# Substitutions in an antibody Fv facing a helix-turn-helix protein

The target was a helix-turn-helix protein from Bacillales: MFGLGKPRSKFGKWLDKKGIKQQWVAEKSKVSRGTISQLAIDDSRSPTYKNAVKLIKVLREIDPSIRADQFWDI

The starting binder was an antibody Fv, numbered sequentially along each chain: VH: EVQLLESGGGVVQPGGSLRLSCAASGFTVRDYAVNWVRQAPGRGLEWVSAIYAYLGSTYYADSVKGRFTISRDNSKNTLYLQMNSLRAEDTAVYYCAKQELIDDDDNPGLNLLYWGQGTLVTVSS VL: DIVMTQSPLSLPVTPGEPASISCRSSQSLDPNDILAGLDWYLQKPGQSPQLLIYLISNRLSGVPDRFSGSGSGTDFTLKISRVEAEDVGVYYCMQGDGAYITFGQGTRLEIK

The two are predicted to dock like this:
């Protein structure tokens, strides 16, 4: 479901590889679905620091090795 | 409110097996990392095992790897620790502890915020 | 594995006086990890551990301001400005490396 017919950022590829739905990430992180969709397709966009923290907190509940610098220059 | 209740502790001989349970309420176990931490009598805290959210990836301390298995039953909102080949050094109170992200925009934490009351396992010959 | 070394292991204190507990890690916090930190837990007699300080210096809501944490690199300190009877228990520092969690040996604080 994720990424069909769309380019993918590092973040987007990671979600697709793990089979993690963007909607689940949005619900748990309280970052908007639109923001997550943009981050999933565009490597040139970084989240705000607050949004990066919210996203990494959620991703670490899944994978304790995840770090912001895997995806973004913050 | 978040609550964790351990059970299944008891007395067992070396080489025996025991299964601990951690019944959770106030959160969905599949959505958070949950850990087992133990404390031998009169001793400090020792991390044992964790199961992580969504994918259910599992991790073990070297001292228990190959002998202990962490699992969860999402339909019962309960975690388990299956302990096999028990040794005297496994004697401890076993706590389950929920990993929590402190809701502080400027100073987020990833911590063991919620703990159960513990269940005692005694391995003696 | 990370080794966390606390000192002192036993800390008798007169009520009203300050206390200081040191924690040294064999491994520095990763400066590129926005969630890297060191926690302090208190286990009061007969109770489960409870979080006091997270990310080195942040007090959990409800923790009195007489508790403060500090440090960087491999050296960390928990201070209690004026010890009260309710502060009795064993204090643990804790650091994670991915999923792997390491506690210090504990510092037993007692009223003398």
């Amino acid at each position: 479901m994720f990424g069909l017919g769309k380019p993918r950022s590092k973040f987007g590829k990671w979600l697709d590889k793990k089979g993690i739905k963007q909607q689940w990430v949005a619900e748990k992180s309280k970052v908007s679905r639109g923001t997550i969709s943009q981050l999933a397709i565009d490597d040139s966009r970084s989240p705000t620091y607050k949004n990066a923290v919210k996203l990494i907190k959620v991703l670490r509940e899944i994978d304790p090795s995840i770090r912001a610098d895997q995806f973004w220059d913050i | 409110e978040v609550q964790l209740l351990e059970s299944g502790g008891g007395v067992v001989q070396p080489g025996g097996s025991l299964r601990l349970s951690c019944a959770a309420s106030g959160f969905t176990v599949r959505d958070y990392a949950v850990n087992w931490v133990r404390q031998a009598p009169g001793r400090g805290l020792e991390w044992v095992s964790a199961i992580y959210a969504y994918l259910g990836s599992t991790y073990y301390a070297d001292s228990v790897k190959g002998r202990f298995t962490i699992s969860r039953d999402n339909s019962k909102n309960t975690l388990y620790l299956q302990m096999n080949s028990l040794r005297a050094e496994d004697t401890a109170v076993y706590y389950c502890a929920k990993q929590e992200l402190i809701d502080d925009d400027d100073n987020p934490g990833l911590n063991l915020l919620y703990w159960g009351q513990g269940t005692l396992v005694t391995v003696s010959s | 594995d990370i080794v966390m070394t606390q000192s002192p292991l036993s800390l008798p204190v007169t009520p009203g006086e300050p206390a200081s507990i040191s924690c040294r890690s064999s491994q520095s916090l990763d400066p590129n990890d926005i969630l890297a930190g060191l926690d302090w837990y208190l286990q009061k007699p007969g109770q489960s551990p409870q979080l006091l300080i997270y990310l080195i210096s942040n007090r959990l809501s409800g923790v009195p301001d007489r508790f403060s944490g500090s440090g960087s690199g491999t050296d960390f300190t928990l201070k209690i400005s004026r010890v009260e009877a309710e502060d009795v228990g064993v204090y643990y520092c804790m650091q994670g490396d991915g999923a792997y969690i390491t506690f210090g040996q504990g510092t037993r604080l007692e009223i003398k």

The site was largely helical and mixed basic side chains with hydrophobic patches. Heavy CDR-H2 lay against the target's Trp24 and its stretch from Arg60 to Pro64, while light CDR-L1 met Val53, Ile56 and nearby basic residues. All structures and binding effects described here came from calculation rather than experiment. Each step made one substitution in the baseline, the best design up to that point.

## Step 1: light D33N

Light D33N, in CDR-L1, was predicted to be damaging. Asp33 had formed a salt bridge with target Arg60, which the similarly sized but neutral asparagine only grazed. New contacts, from heavy Asp103 to target Lys30 and heavy Leu110 to target Glu61, apparently did not make up for the lost charge pair.

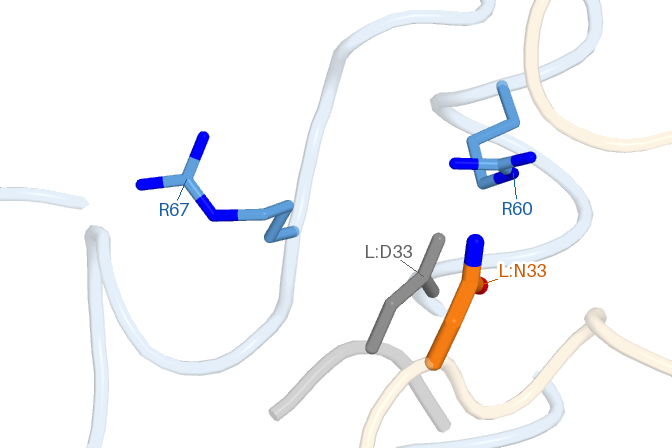
Light D33N near Arg60 and Arg67, with the old side chain gray, the new one orange and target residues blue. These views use one predicted model apiece and draw its polar contacts as dashes; only those that persist from model to model count as bonds in the text.

## Step 2: light L35E

The calculation strongly disfavored light L35E. Leu35 of CDR-L1 had rested against target Ile56, Lys57 and Arg60, and the variant yielded no reliable pose. Although two of these neighbors were basic, their long carbon stems probably formed a nonpolar surface with Ile56 that suited a carboxylate poorly.

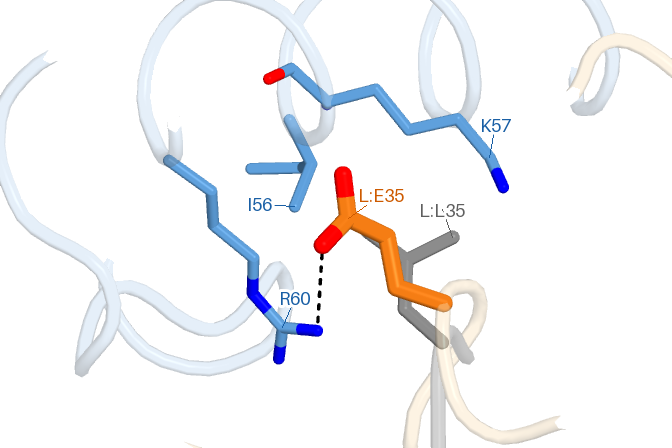
Light L35E with target Ile56, Lys57 and Arg60.

## Step 3: heavy I102P

Heavy I102P, in CDR-H3, was predicted to be advantageous and became the baseline. Isoleucine had merely brushed target Lys57, whereas proline nestled against Ser29, Lys54, Lys57 and Val58. Heavy Asp31 also gained packing against target Trp24, and heavy Ala33 against Glu61. Proline restricts the backbone and may have held the loop in a shape that fitted the helices.

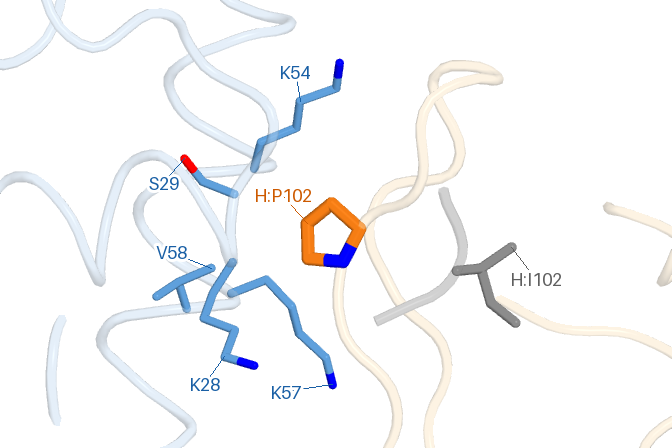
Heavy I102P among target Ser29, Lys54, Lys57 and Val58, with the old binder laid onto the new pose.

## Step 4: heavy A53Y

Heavy A53Y was far inferior by the score. Ala53 of CDR-H2 had packed against target Glu61 and shared a backbone-to-backbone hydrogen bond with it. With tyrosine, the complex could not be modelled confidently. So close an approach of two backbones probably left no room for a ring.

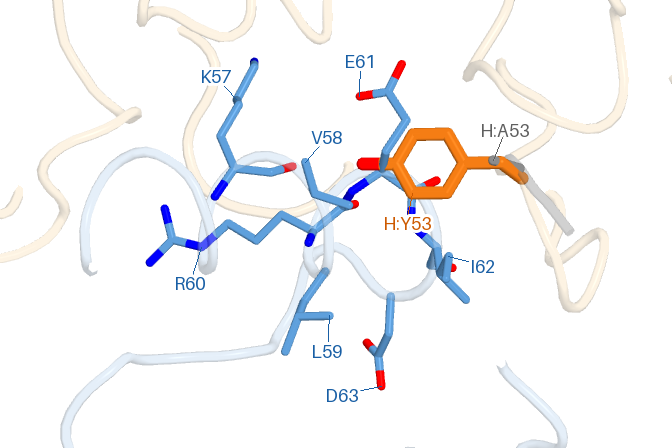
Heavy A53Y laid onto the earlier pose, beside target Arg60, Glu61 and Ile62.

## Step 5: heavy P102Q

The calculation disfavored heavy P102Q. Glutamine kept no lasting contact where proline had met target Ser29, Lys54, Lys57 and Val58, and heavy Ala33 lost its packing against Glu61. Since neither isoleucine nor glutamine matched proline, the benefit seemed to lie in its compact, constrained ring.

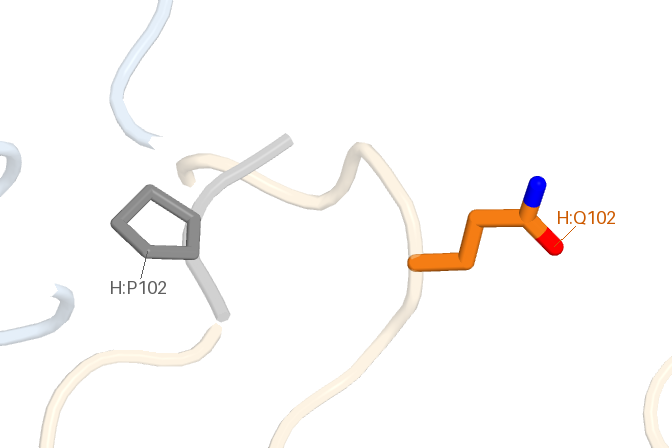
Heavy P102Q, with no target residue close enough to be drawn.

## Step 6: light D33P

Light D33P was inferior by the score. The salt bridge to target Arg60 gave way to a backbone hydrogen bond with Tyr49. Neighboring light Ile34 lost its packing against target Ala52 and Ala68, and heavy Pro102 lost Val58. Besides removing the charge, proline may have reshaped CDR-L1.

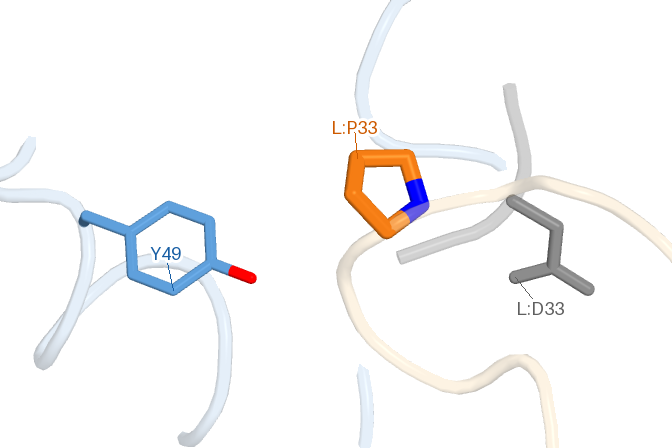
Light D33P near target Tyr49, with the old binder laid onto the new pose.

## Step 7: heavy Y54S

Heavy Y54S was predicted to be severely damaging. Tyr54 of CDR-H2 had covered target Ile20, Trp24 and Ile62 while hydrogen-bonding to the backbone of Gly19. Serine retained only Ile62, and the packing of heavy Ala33 against target Glu61 also disappeared. A hydroxyl alone seemed insufficient without the ring that extended its reach and covered the hydrophobic patch.

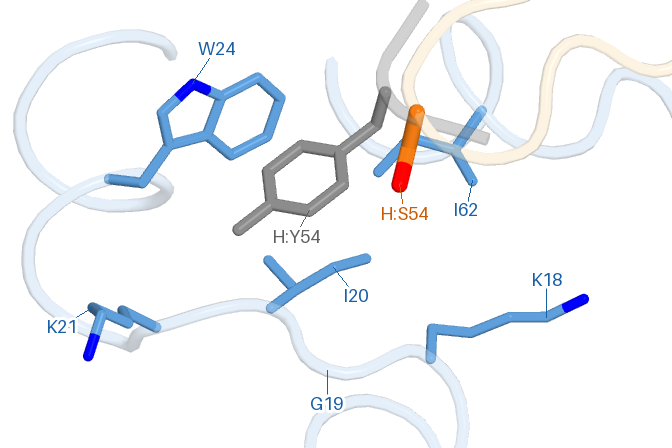
Heavy Y54S with target Gly19, Ile20, Trp24 and Ile62.

## Step 8: heavy A33Y

Heavy A33Y, in CDR-H1, was strongly disfavored by the calculation. Ala33 had hydrogen-bonded through its backbone to target Glu61 and packed against that residue. The tyrosine variant found no dependable pose, plausibly because the ring crowded the space that received the glutamate.

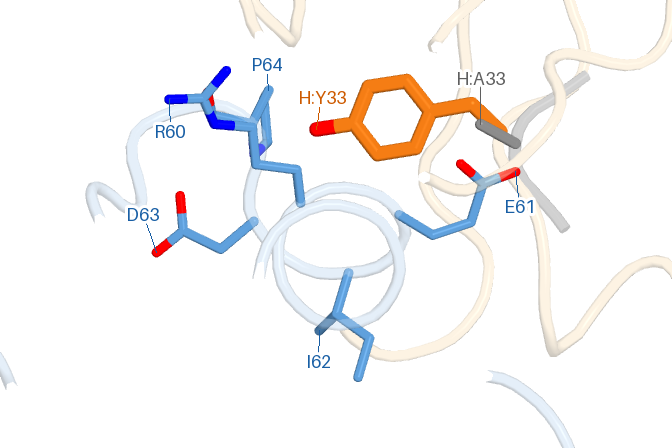
Heavy A33Y laid onto the earlier pose, near target Arg60 to Pro64.

## Step 9: heavy L110F

Heavy L110F, in CDR-H3, was superior by the score and joined I102P in the baseline. Leucine and phenylalanine alike made only glancing contact with target Lys57, and heavy Pro108 lost its packing against Val53. The contacts did not explain the gain, although the ring may have supported the loop from within the antibody.

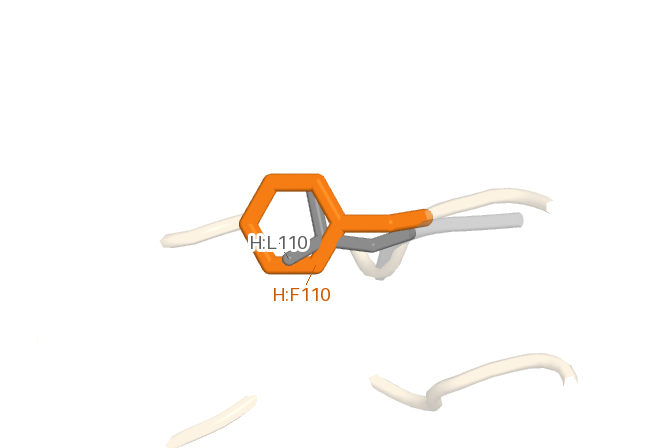
Heavy L110F, with no target residue close enough to be drawn.

## Step 10: heavy A53E

For heavy A53E, the prediction was severe damage. No credible pose emerged to preserve the backbone hydrogen bond and packing of Ala53 with target Glu61. Repulsion between the two glutamates may have contributed, but neutral tyrosine had also fared badly, making lack of room the likelier shared cause.

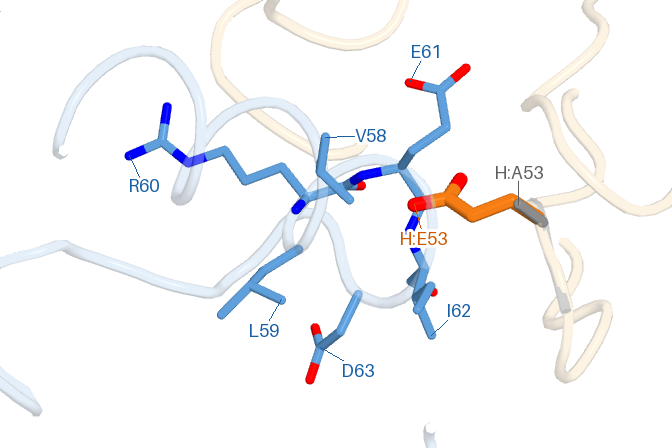
Heavy A53E laid onto the earlier pose, beside target Arg60, Glu61 and Ile62.

## Step 11: light L35W

By the score, light L35W was much inferior. Tryptophan kept target Arg60 and reached Arg67, but gave up leucine's contacts with Ile56 and Lys57. Heavy Ala33 lost its packing against target Glu61, and heavy Pro102 lost Ser29 and Val58. The indole seemed too large for the leucine's place, disturbing the fit of both chains.

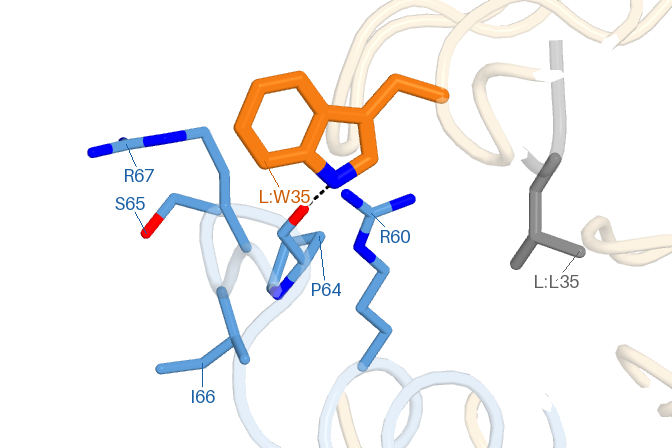
Light L35W near target Arg60 and Arg67, with the old binder laid onto the new pose.

## Step 12: heavy A33S

The calculation weighed heavily against heavy A33S. Serine kept the backbone hydrogen bond to target Glu61 and exchanged alanine's packing for a second hydrogen bond. Heavy Pro108 regained target Val53, but the baseline's hydrogen bonds from heavy Gln99 to Glu61 and from light Asn32 to Arg67 vanished. Like tyrosine, serine may have been more than this tight space could accept, with its hydroxyl perhaps displacing Gln99.

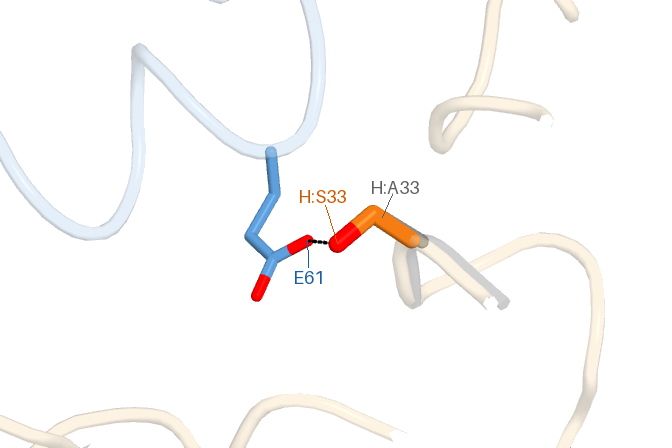
Heavy A33S beside target Glu61.

## Step 13: light D33Y

Light D33Y was disfavored by the calculation. Tyrosine replaced the salt bridge to target Arg60 with no persistent contact. Light Asp30 and Asn32 both lost their bonds to target Arg67, and heavy Pro102 lost Val58. Asparagine, proline and tyrosine had all fallen short here, suggesting that the negative charge mattered.

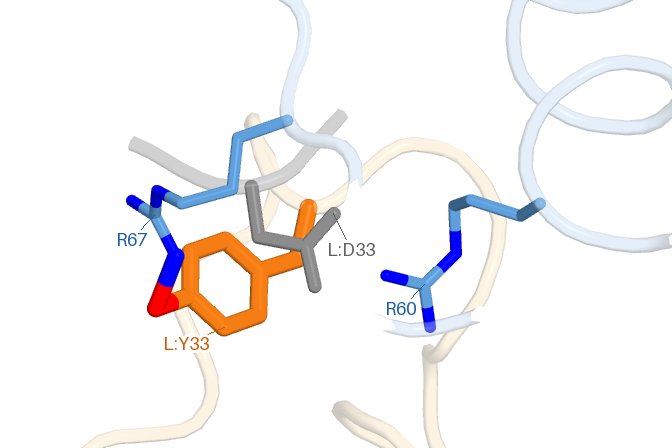
Light D33Y with target Arg60 and Arg67.

## Step 14: light L35K

Light L35K was predicted to be highly damaging. Lysine lost target Ile56 and only skimmed Lys57 and Arg60, which probably repelled it. Heavy Tyr52 lost its packing against Arg60, and the hydrogen bonds of heavy Gln99 to Glu61 and heavy Asn111 to Lys57 disappeared. With both charges and a bulky ring disfavored, the position appeared to need a medium-sized nonpolar side chain.

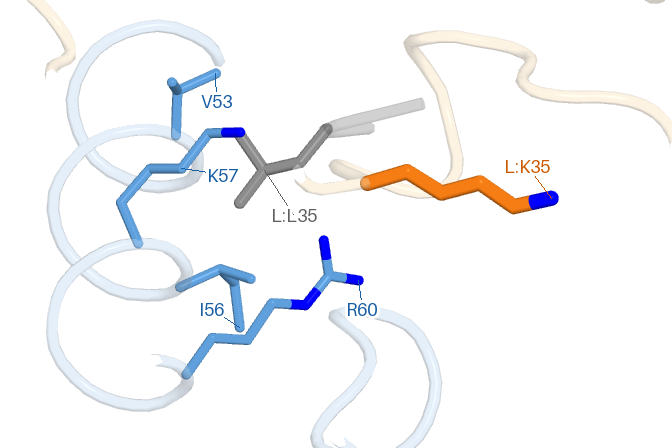
Light L35K with target Val53, Ile56, Lys57 and Arg60.

## Step 15: light N32W

Light N32W, in CDR-L1, was far inferior by the score. Asn32 had made a backbone hydrogen bond to target Arg67, while tryptophan held no stable contact. Heavy Asp106 also lost its salt bridge to target Lys54. Because the lost bond at position 32 involved the backbone, the large ring may have acted by altering the loop's shape or placement.

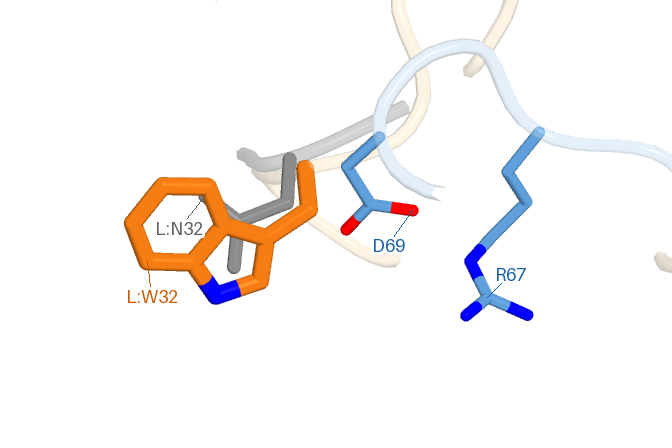
Light N32W near target Arg67 and Asp69.

## The final design

The best design overall carried heavy I102P/L110F and was far superior to the start by the score, with a confidently modelled interface.

Its sequence was: VH: EVQLLESGGGVVQPGGSLRLSCAASGFTVRDYAVNWVRQAPGRGLEWVSAIYAYLGSTYYADSVKGRFTISRDNSKNTLYLQMNSLRAEDTAVYYCAKQELPDDDDNPGFNLLYWGQGTLVTVSS VL: DIVMTQSPLSLPVTPGEPASISCRSSQSLDPNDILAGLDWYLQKPGQSPQLLIYLISNRLSGVPDRFSGSGSGTDFTLKISRVEAEDVGVYYCMQGDGAYITFGQGTRLEIK

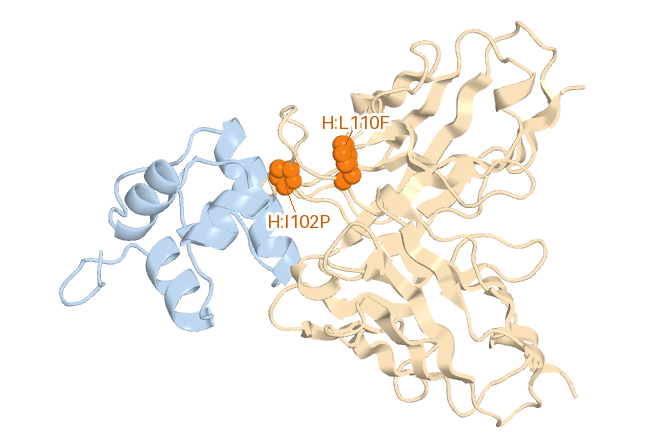
The final complex, with the target pale blue, the binder pale orange and the side chains that differ from the start as orange spheres.

## What the target asked of a binder

The predictions favored alanine at heavy 33 and 53, where the binder's backbone bonded closely to target Glu61. They favored tyrosine at heavy 54 to cover Ile20, Trp24 and Ile62, and leucine at light 35 against Ile56, Lys57 and Arg60. In CDR-H3, they preferred proline at heavy 102 for its packing, and phenylalanine at heavy 110 for reasons that remained unclear.

Around this core, aspartates paired with the target's basic residues. Light Asp33, facing Arg60, was preferred to every replacement tried. Light Asp30 with Arg67, and heavy Asp31, Asp104 and Asp106 with target lysines, also formed modelled salt bridges, though these positions were never varied.

The calculations argued against enlarging either alanine, shrinking heavy Tyr54, neutralizing light Asp33, placing charge or bulk at light 35, or replacing light Asn32 with a large ring. Overall, they favored small residues where the backbones met, well-fitted nonpolar groups on the hydrophobic patches, and acidic side chains within reach of the surrounding lysines and arginines.